# Design review of a minibinder against a barstar domain-containing protein

The target is a barstar (barnase inhibitor) domain-containing protein from unclassified Elusimicrobiota.

Target sequence, possibly one domain of the protein: MRSLSGFLDSKEVFLKSDITDMNAEEIEKLFPPLGFFAFRLDGAGVKSKGELLGVLAAGLKFPAYFGYNWDALLDCLRSLPDFIQARGYVLIIERFDLFMKDSPADLEDFRDIAETAAGFLAEKYKLPFKIITL

Starting binder sequence: LSAADFQAVLDGLKKAHKNMGKKRSELLAMIAEYAIEQAEEANPNGDPELTEVKRKLEELFAEIAAS

Here is the predicted structure of the unmutated complex.
């Protein structure tokens, strides 16, 4: 089997960056030539489920009736091709060590949702969804 | 995607690899490998420009993997 385990592998959604000497903006710029939509967030500014849902809704352009809960997040992530026409999607989280630092259960829920959405996008649309952490 | 798009990917990856002192990066290797797959998918008709940029991407991928 070809290396679909890379960008289409739902188990490798969270990718810790090993590109030293490049900041999040520079890493982000690698993706637009591939037709990807890329969005950066600062992990230090996201401490709770509510803050995460707010930042994602804004950055990923969720519709105004987004319900601000985990089920709504999963639905919107699976529907990304309806809002953003792209050949793939990359979220870059800066200062990941601070991201949801005091909310580990919520972070694990987010991981499960992101993996589920990535699997759906890969299967239905052949579209990768990745989260690069710095 | 066009040959020019893949050339832009190649240029960005080369710059990143050089900036790391040509050290191994699994993320760069993954991006390069994905770009190779996309260049193949985009070229069912054997367009010479796409063939050449894919070859250059393969050369870079091999260089990164050997780092």
């Amino acid at each position: 089997m070809r290396s679909l385990s890379g960008f289409l592998d739902s188990k490798e959604v969270f990718l810790k960056s090993d590109i030293t000497d490049m900041n999040a903006e520079e890493i982000e710029k690698l993706f637009p030539p591939l037709g990807f939509f890329a969005f950066r967030l600062d992990g230090a500014g996201v401490k709770s489920k509510g803050e995460l849902l707010g930042v994602l809704a804004a950055g990923l352009k969720f519709p105004a009736y987004f319900g601000y809960n985990w089920d709504a997040l999963l639905d919107c992530l699976r529907s990304l091709p309806d809002f953003i026409q792209a050949r793939g999607y990359v979220l870059i989280i800066e200062r990941f060590d601070l991201f949801m630092k005091d909310s580990p259960a919520d972070l694990e829920d987010f991981r499960d949702i992101a993996e589920t959405a990535a699997g759906f996008l890969a299967e239905k649309y052949k579209l990768p969804f990745k989260i690069i952490t710095l | 995607l066009s040959a020019a798009d893949f050339q832009a990917v190649l240029d960005g990856l080369k710059k990143a690899h050089k900036n790391m002192g040509k050290k191994r990066s699994e993320l760069l290797a993954m991006i390069a490998e994905y770009a190779i797959e996309q260049a193949e998918e985009a070229n069912p008709n054997g367009d010479p420009e796409l063939t050449e940029v894919k070859r250059k991407l393969e050369e870079l991928f091999a260089e990164i993997a050997a780092s």

Every structure and binding effect described here comes from computational prediction, and none has been measured.

## The binder's N-terminus and first helix

If L1Q is applied to the binder, predicted binding goes up. Binder L1, in the N-terminal loop, rests against target L34 and R87. Glutamine keeps both contacts and adds a hydrogen bond to the backbone of L34, so the gain plausibly comes from a side chain long enough to pack but polar at its tip. This mutant becomes the incumbent, the best design so far and the base for further edits.

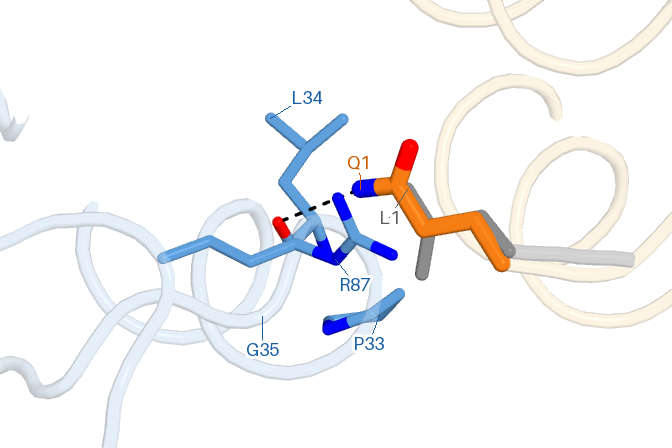
L1Q beside target P33, L34, G35 and R87, with the old side chain gray, the new one orange and target residues blue. In every panel, a dashed line is a polar contact in that particular model; the description keeps to bonds found in a majority of the models.

On this prediction, D5P, V9R and E37D together would make binding much weaker. In the first helix, binder V9 lies against target P33 and L34; arginine gives up L34, although it hydrogen-bonds to the P33 backbone. Binder P5 loses the aspartate's faint touch on P33, while D37, in the second helix, trades a glancing contact with target L4 for a hydrogen bond to target S5. The binder shifts, and its Q1, A8 and M20 lose contacts. Placing a charge on a nonpolar patch is a plausible cause, but the edits are not separated, and none is kept.

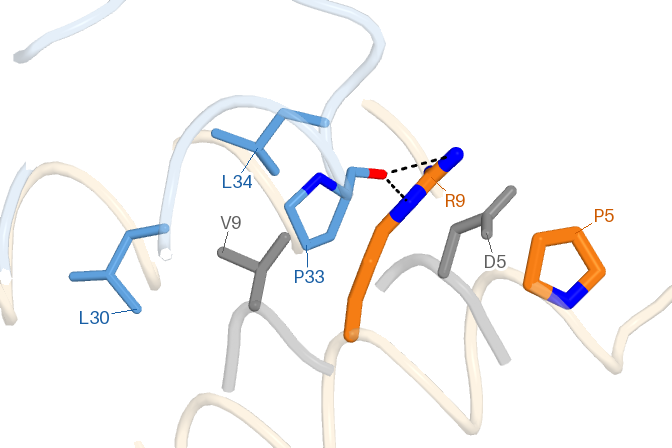
V9R and D5P with target L30, P33 and L34.

The predicted outcome of N19S for engagement of the target is a large loss. Binder N19, in the first helix, only brushes target E26, and serine has no lasting contact. Yet the binder moves: its Q1 leaves target R87 and its A8 leaves target P33, while its F6 and Y34 find new partners. So faint an original contact does not explain so large an effect. N19 stays.

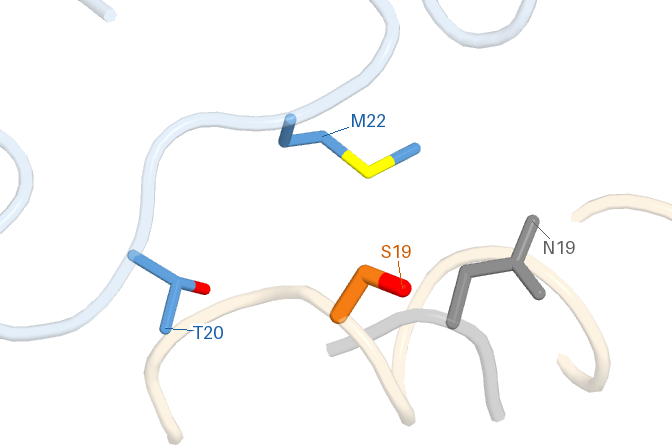
N19S near target T20 and M22, with the two binders superposed.

## The contact faces of the first and second helices

With L13P, A16R and Y34R present, the binder's hold on the target is expected to loosen sharply. In the incumbent, L13 of the first helix meets target L30, A16 has no stable partner, and Y34 of the second helix nestles among target F7, L8, L34 and F36. The mutant cannot be placed reliably on the target. Proline tends to break helices and arginine is a poor substitute for a ring among hydrophobic residues, so either could contribute. All three edits are dropped.

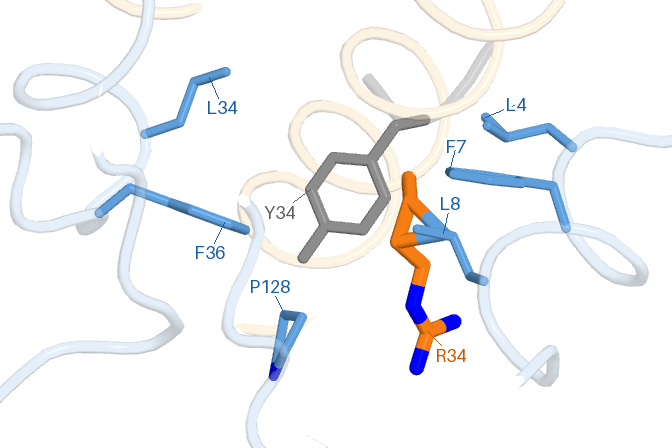
Y34R among target L4, F7, L8, L34, F36 and P128.

E33Y leaves the modelled hold on the target far looser than the incumbent's. Binder E33, in the second helix, leans on target L4, and with tyrosine there no dependable binding arrangement emerges. A ring might seem a good partner for leucine, but it may be too bulky for this site; the contacts do not settle the cause. E33 is retained.

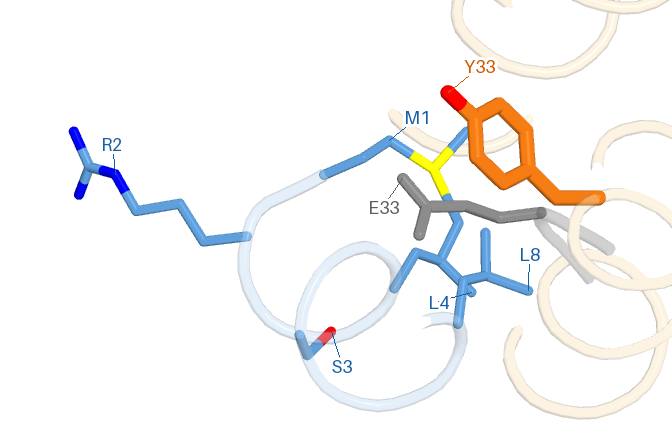
E33Y with target M1, R2, S3, L4 and L8.

If A16I, M20Q and E41A are applied together, computed binding rises. Where alanine made no consistent contact, binder I16 reaches target I19, N23, E26, I27 and L30. A turn along the first helix, Q20 preserves methionine's contact with target I19 and adds hydrogen bonds to target N23 and the backbone of target D18. Binder position 41, in the second helix, engages nothing before or after. Elsewhere, binder Q1 gains a hydrogen bond to target R87, and binder D5 and K15 settle against target P33 and E26, respectively. Filling a largely hydrophobic site while satisfying polar groups at its edge is the likely benefit, though no single edit can claim it. All three join L1Q in the new incumbent.

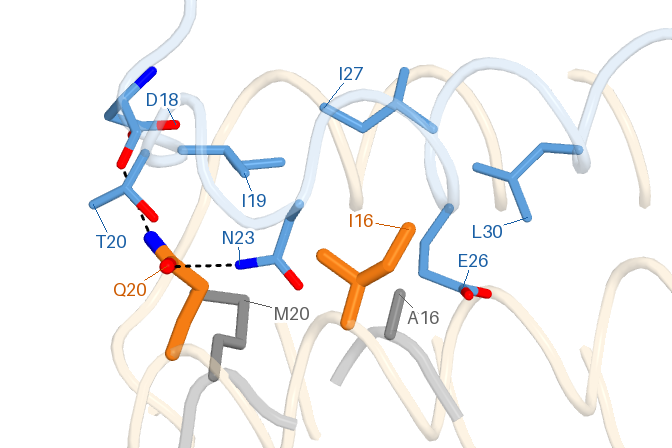
M20Q and A16I with target D18, I19, N23, E26, I27 and L30.

As predicted here, V9I, I16Y and Q20F would make binding far weaker. The mutant has no well-defined position on the target. All three edits enlarge side chains already in contact: binder V9 against target P33 and L34, I16 against the patch around target I27, and Q20 against target I19. Crowding is a reasonable inference, and phenylalanine also lacks the amide that hydrogen-bonds to target D18 and N23. The incumbent stands.

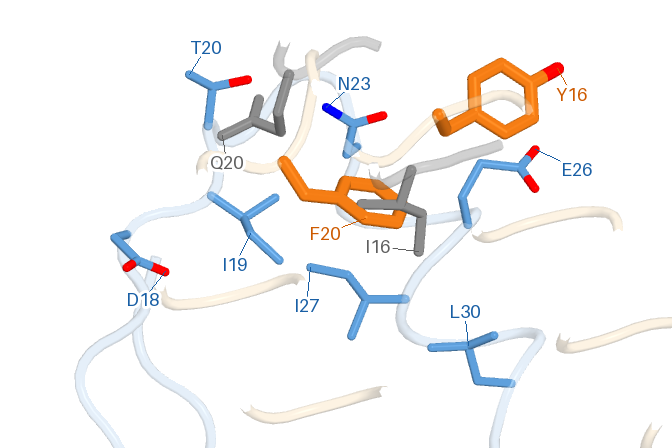
I16Y and Q20F, overlaid on the incumbent, with target D18, I19, N23, E26, I27 and L30.

For A35M, the computed outcome is a large loss of engagement. Binder A35, in the second helix, just grazes target L34, and the methionine mutant yields no trustworthy complex. Since this edit comes alone, it suggests that the alanine's light contact conceals a tight space, with little room even for a flexible hydrophobic chain. A35 stays.

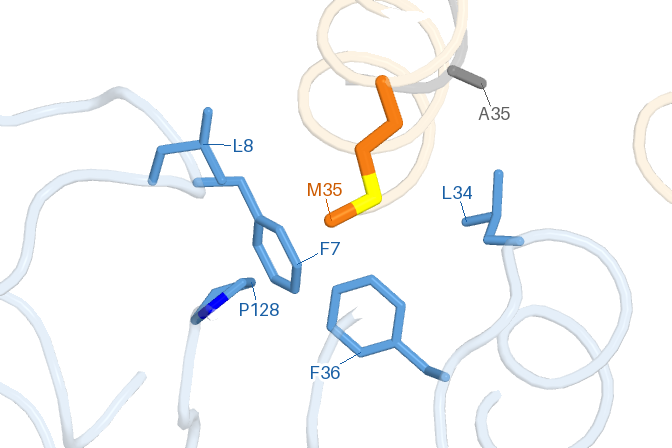
A35M, overlaid on the incumbent, with target F7, L8, L34, F36 and P128.

## The polar rim and the packing beside it

Provided N19R is the only edit, the binder's predicted hold stays about the same. In the current incumbent, N19 hydrogen-bonds to target N23. Arginine exchanges that bond for fleeting contacts with target M22, N23 and E26, while binder I31 picks up target F7. These changes may offset each other, and the edit is not adopted.

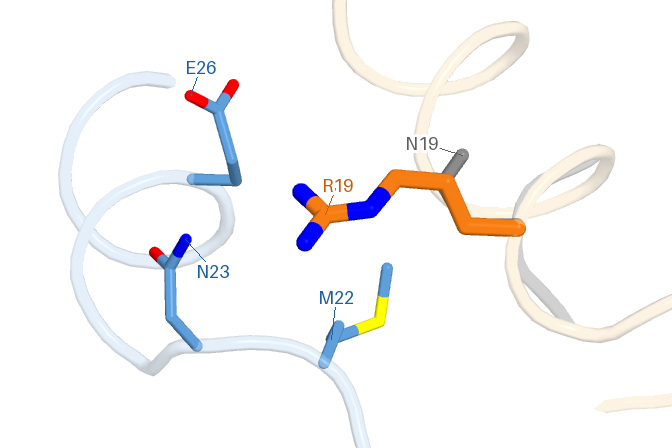
N19R beside target M22, N23 and E26.

I16W, R24H and A35Y leave the expected hold much looser than the incumbent's. No reliable placement is found for this mutant. Tryptophan replaces the closely surrounded binder I16, histidine replaces a loop arginine that skims target D18, and tyrosine replaces the alanine near target L34. Excess bulk would fit the earlier results with A35M and the mutant containing I16Y, but the blame cannot be divided. None is carried forward.

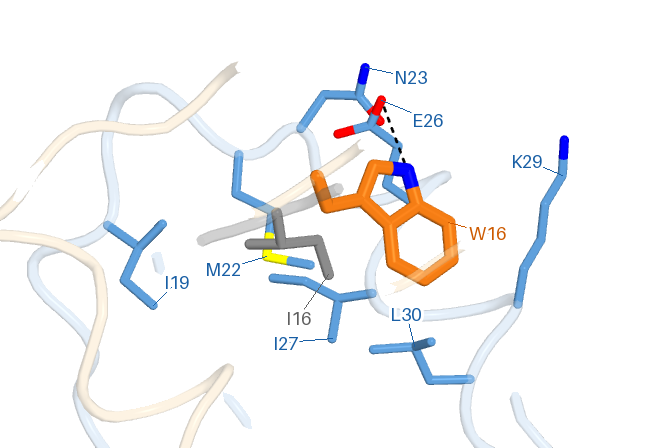
I16W with target I19, M22, N23, E26, I27, K29 and L30.

If the binder takes N19R, E49A and A65L, modelled binding stays roughly flat. This time binder R19 hydrogen-bonds to target N23 and to the backbone of target M22, and binder I31 again meets target F7. Positions 49 and 65, in the binder's third helix, have no regular target contact in either form. The extra bond brings no evident gain, perhaps because it competes with water and restrains a flexible side chain. The incumbent is unchanged.

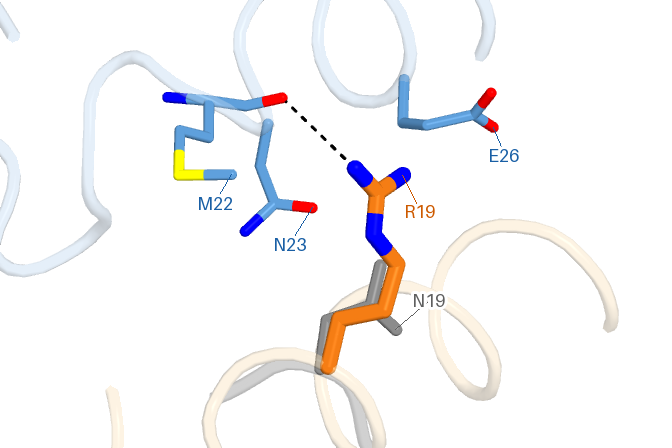
N19R with target M22, N23 and E26.

## Outlying positions and the helices around the interface

On this prediction, A39V would make binding little different. Neither alanine nor valine at this second-helix position makes sustained contact with the target, so the added nonpolar surface presumably has nothing to work on. The edit is set aside.

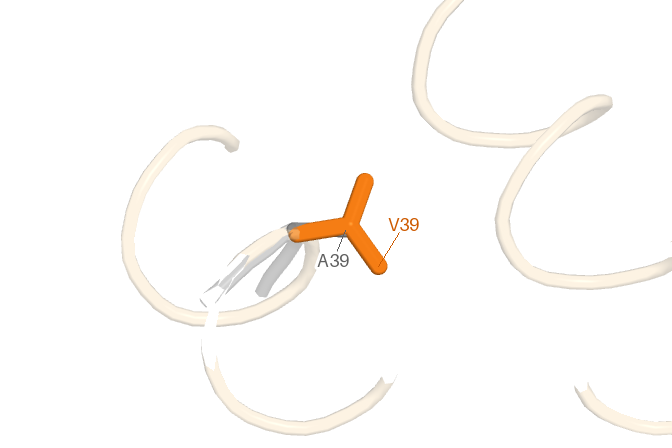
A39V, with no target residue close enough to be drawn.

The expected outcome of N19R, E33D and L50Y is essentially no change in engagement. Binder R19 maintains the hydrogen bond to target N23 and also lies against it. Binder E33 has no settled contact in this incumbent, whereas D33 forms a salt bridge with target R2. Position 50, in the binder's third helix, remains out of contact. The new charge pair may be too exposed to add much, and the mutant is not kept.

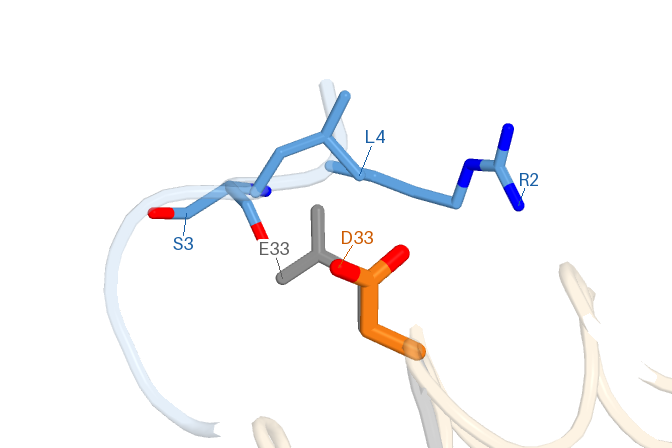
E33D beside target R2, S3 and L4.

With K14Q in place, the binder's hold is predicted to remain much as it is. Neither side chain at this first-helix position engages the target. A backbone hydrogen bond from binder E26 to target D18 disappears, apparently at little cost. The incumbent keeps K14.

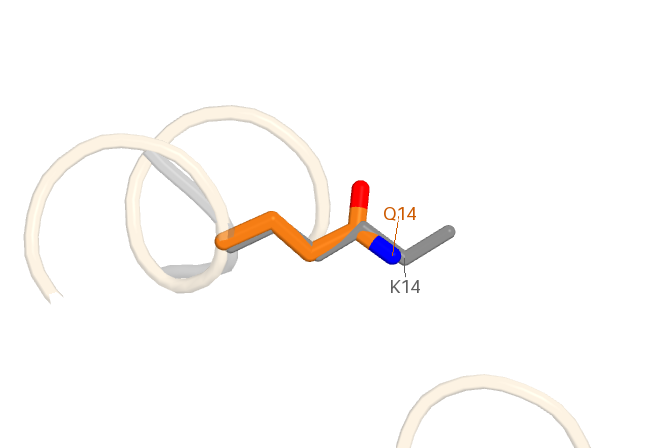
K14Q, with no target residue near enough to show.

I16A, M30E and E33D leave the computed hold far looser than the incumbent's. Alanine gives up all the packing of binder I16. In the second helix, M30 covers target G6 and F7, but glutamate instead contacts target L4 and S5 and hydrogen-bonds to their backbone. Binder D33 finds no partner, and the binder sits differently on the target. Because E33D is tolerated in an earlier mutant, lost hydrophobic packing at binder positions 16 and 30 is the likelier cause. The edits are discarded.

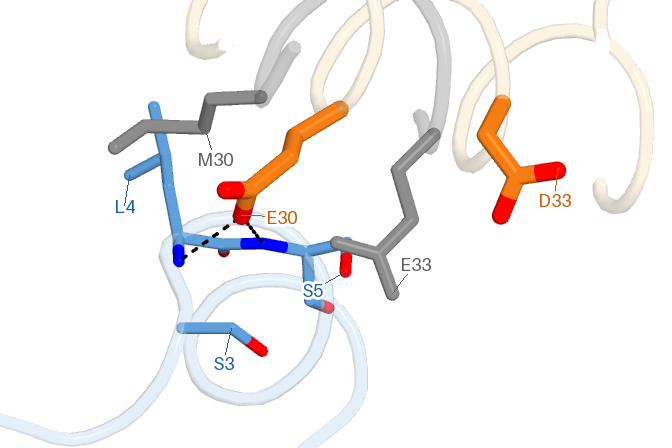
M30E and E33D near target S3, L4 and S5, with the two binders superposed.

If K15R, I16Y and Q20M are introduced, predicted binding falls steeply. In the incumbent, K15 forms a salt bridge with target E26, I16 fills the adjoining patch, and Q20 hydrogen-bonds to target D18 and N23. The mutant's placement is too uncertain to assign contacts. Arginine preserves the charge, and methionine occupies position 20 in the starting binder, so suspicion falls mainly on the bulky tyrosine, though it is never tested alone. The incumbent remains.

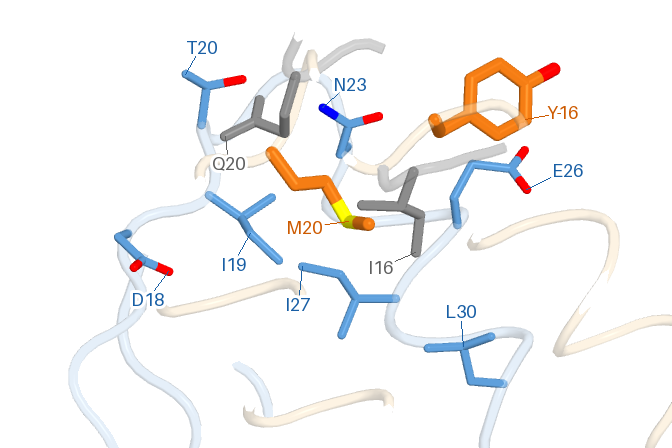
I16Y and Q20M, overlaid on the incumbent, with target D18, I19, N23, E26, I27 and L30.

By this prediction, L50Y alone would make binding scarcely different. Neither residue at this third-helix position holds on to the target, in keeping with the earlier mutant containing it. The backbone hydrogen bond between binder E26 and target D18 is again lost without clear penalty. The edit is not taken up.

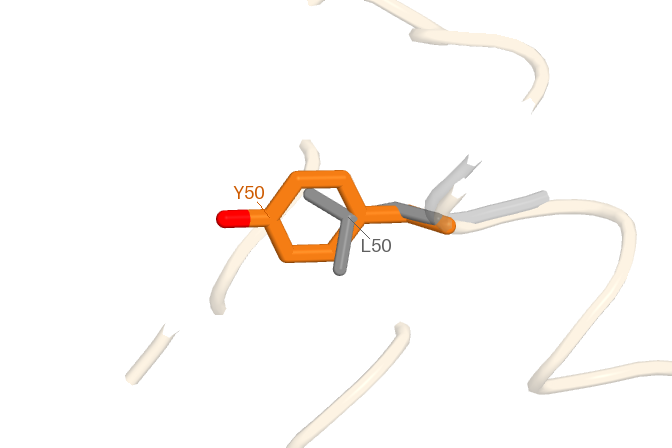
L50Y, with no target residue within drawing range.

## The whole interface

The best design overall carries L1Q, A16I, M20Q and E41A, and is predicted to bind far better than the starting binder, with a confidently modelled interface.

Final binder sequence: QSAADFQAVLDGLKKIHKNQGKKRSELLAMIAEYAIEQAEAANPNGDPELTEVKRKLEELFAEIAAS

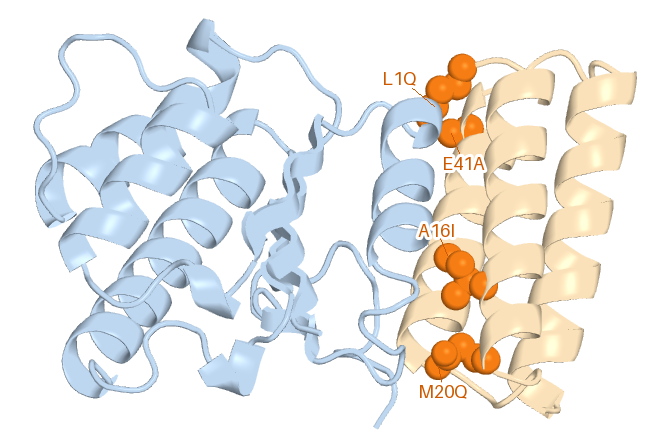
The whole final complex, with the target pale blue, the binder pale orange and the side chains that differ from the start as orange spheres.

The predictions favor a hydrophobic face built from the binder's first two helices. On the first, A8 and V9 cover target P33, L13 meets target L30, and I16 sits among target I19, I27 and L30. On the second, L27 and L28 share target I19, M30 covers target G6 and F7, I31 meets target L30 and F31, and Y34 lies against target F7, L8, L34 and F36. Medium-sized aliphatic residues appear to suit binder positions 9 and 16, a nonpolar chain 30, an aromatic ring 34 and a small residue 35. Of these, only position 35 is tested alone.

Around that face, the predictions favor polar side chains that both pack and bond: glutamine at binder position 1 for target L34 and R87, and glutamine at 20 for target D18 and N23. Binder K15, S25 and Q38 add polar links to target E26, D18 and R87, respectively. Binder position 19 accepts asparagine or arginine, while further polar contacts at the rim and edits away from the interface bring no computed gain.

The predictions argue against N19S, E33Y and A35M, each very costly by itself. With less certainty, since the edits come in combinations, they also disfavor large aromatics at binder position 16, proline in the first helix, and charged residues in place of binder V9, M30 or Y34.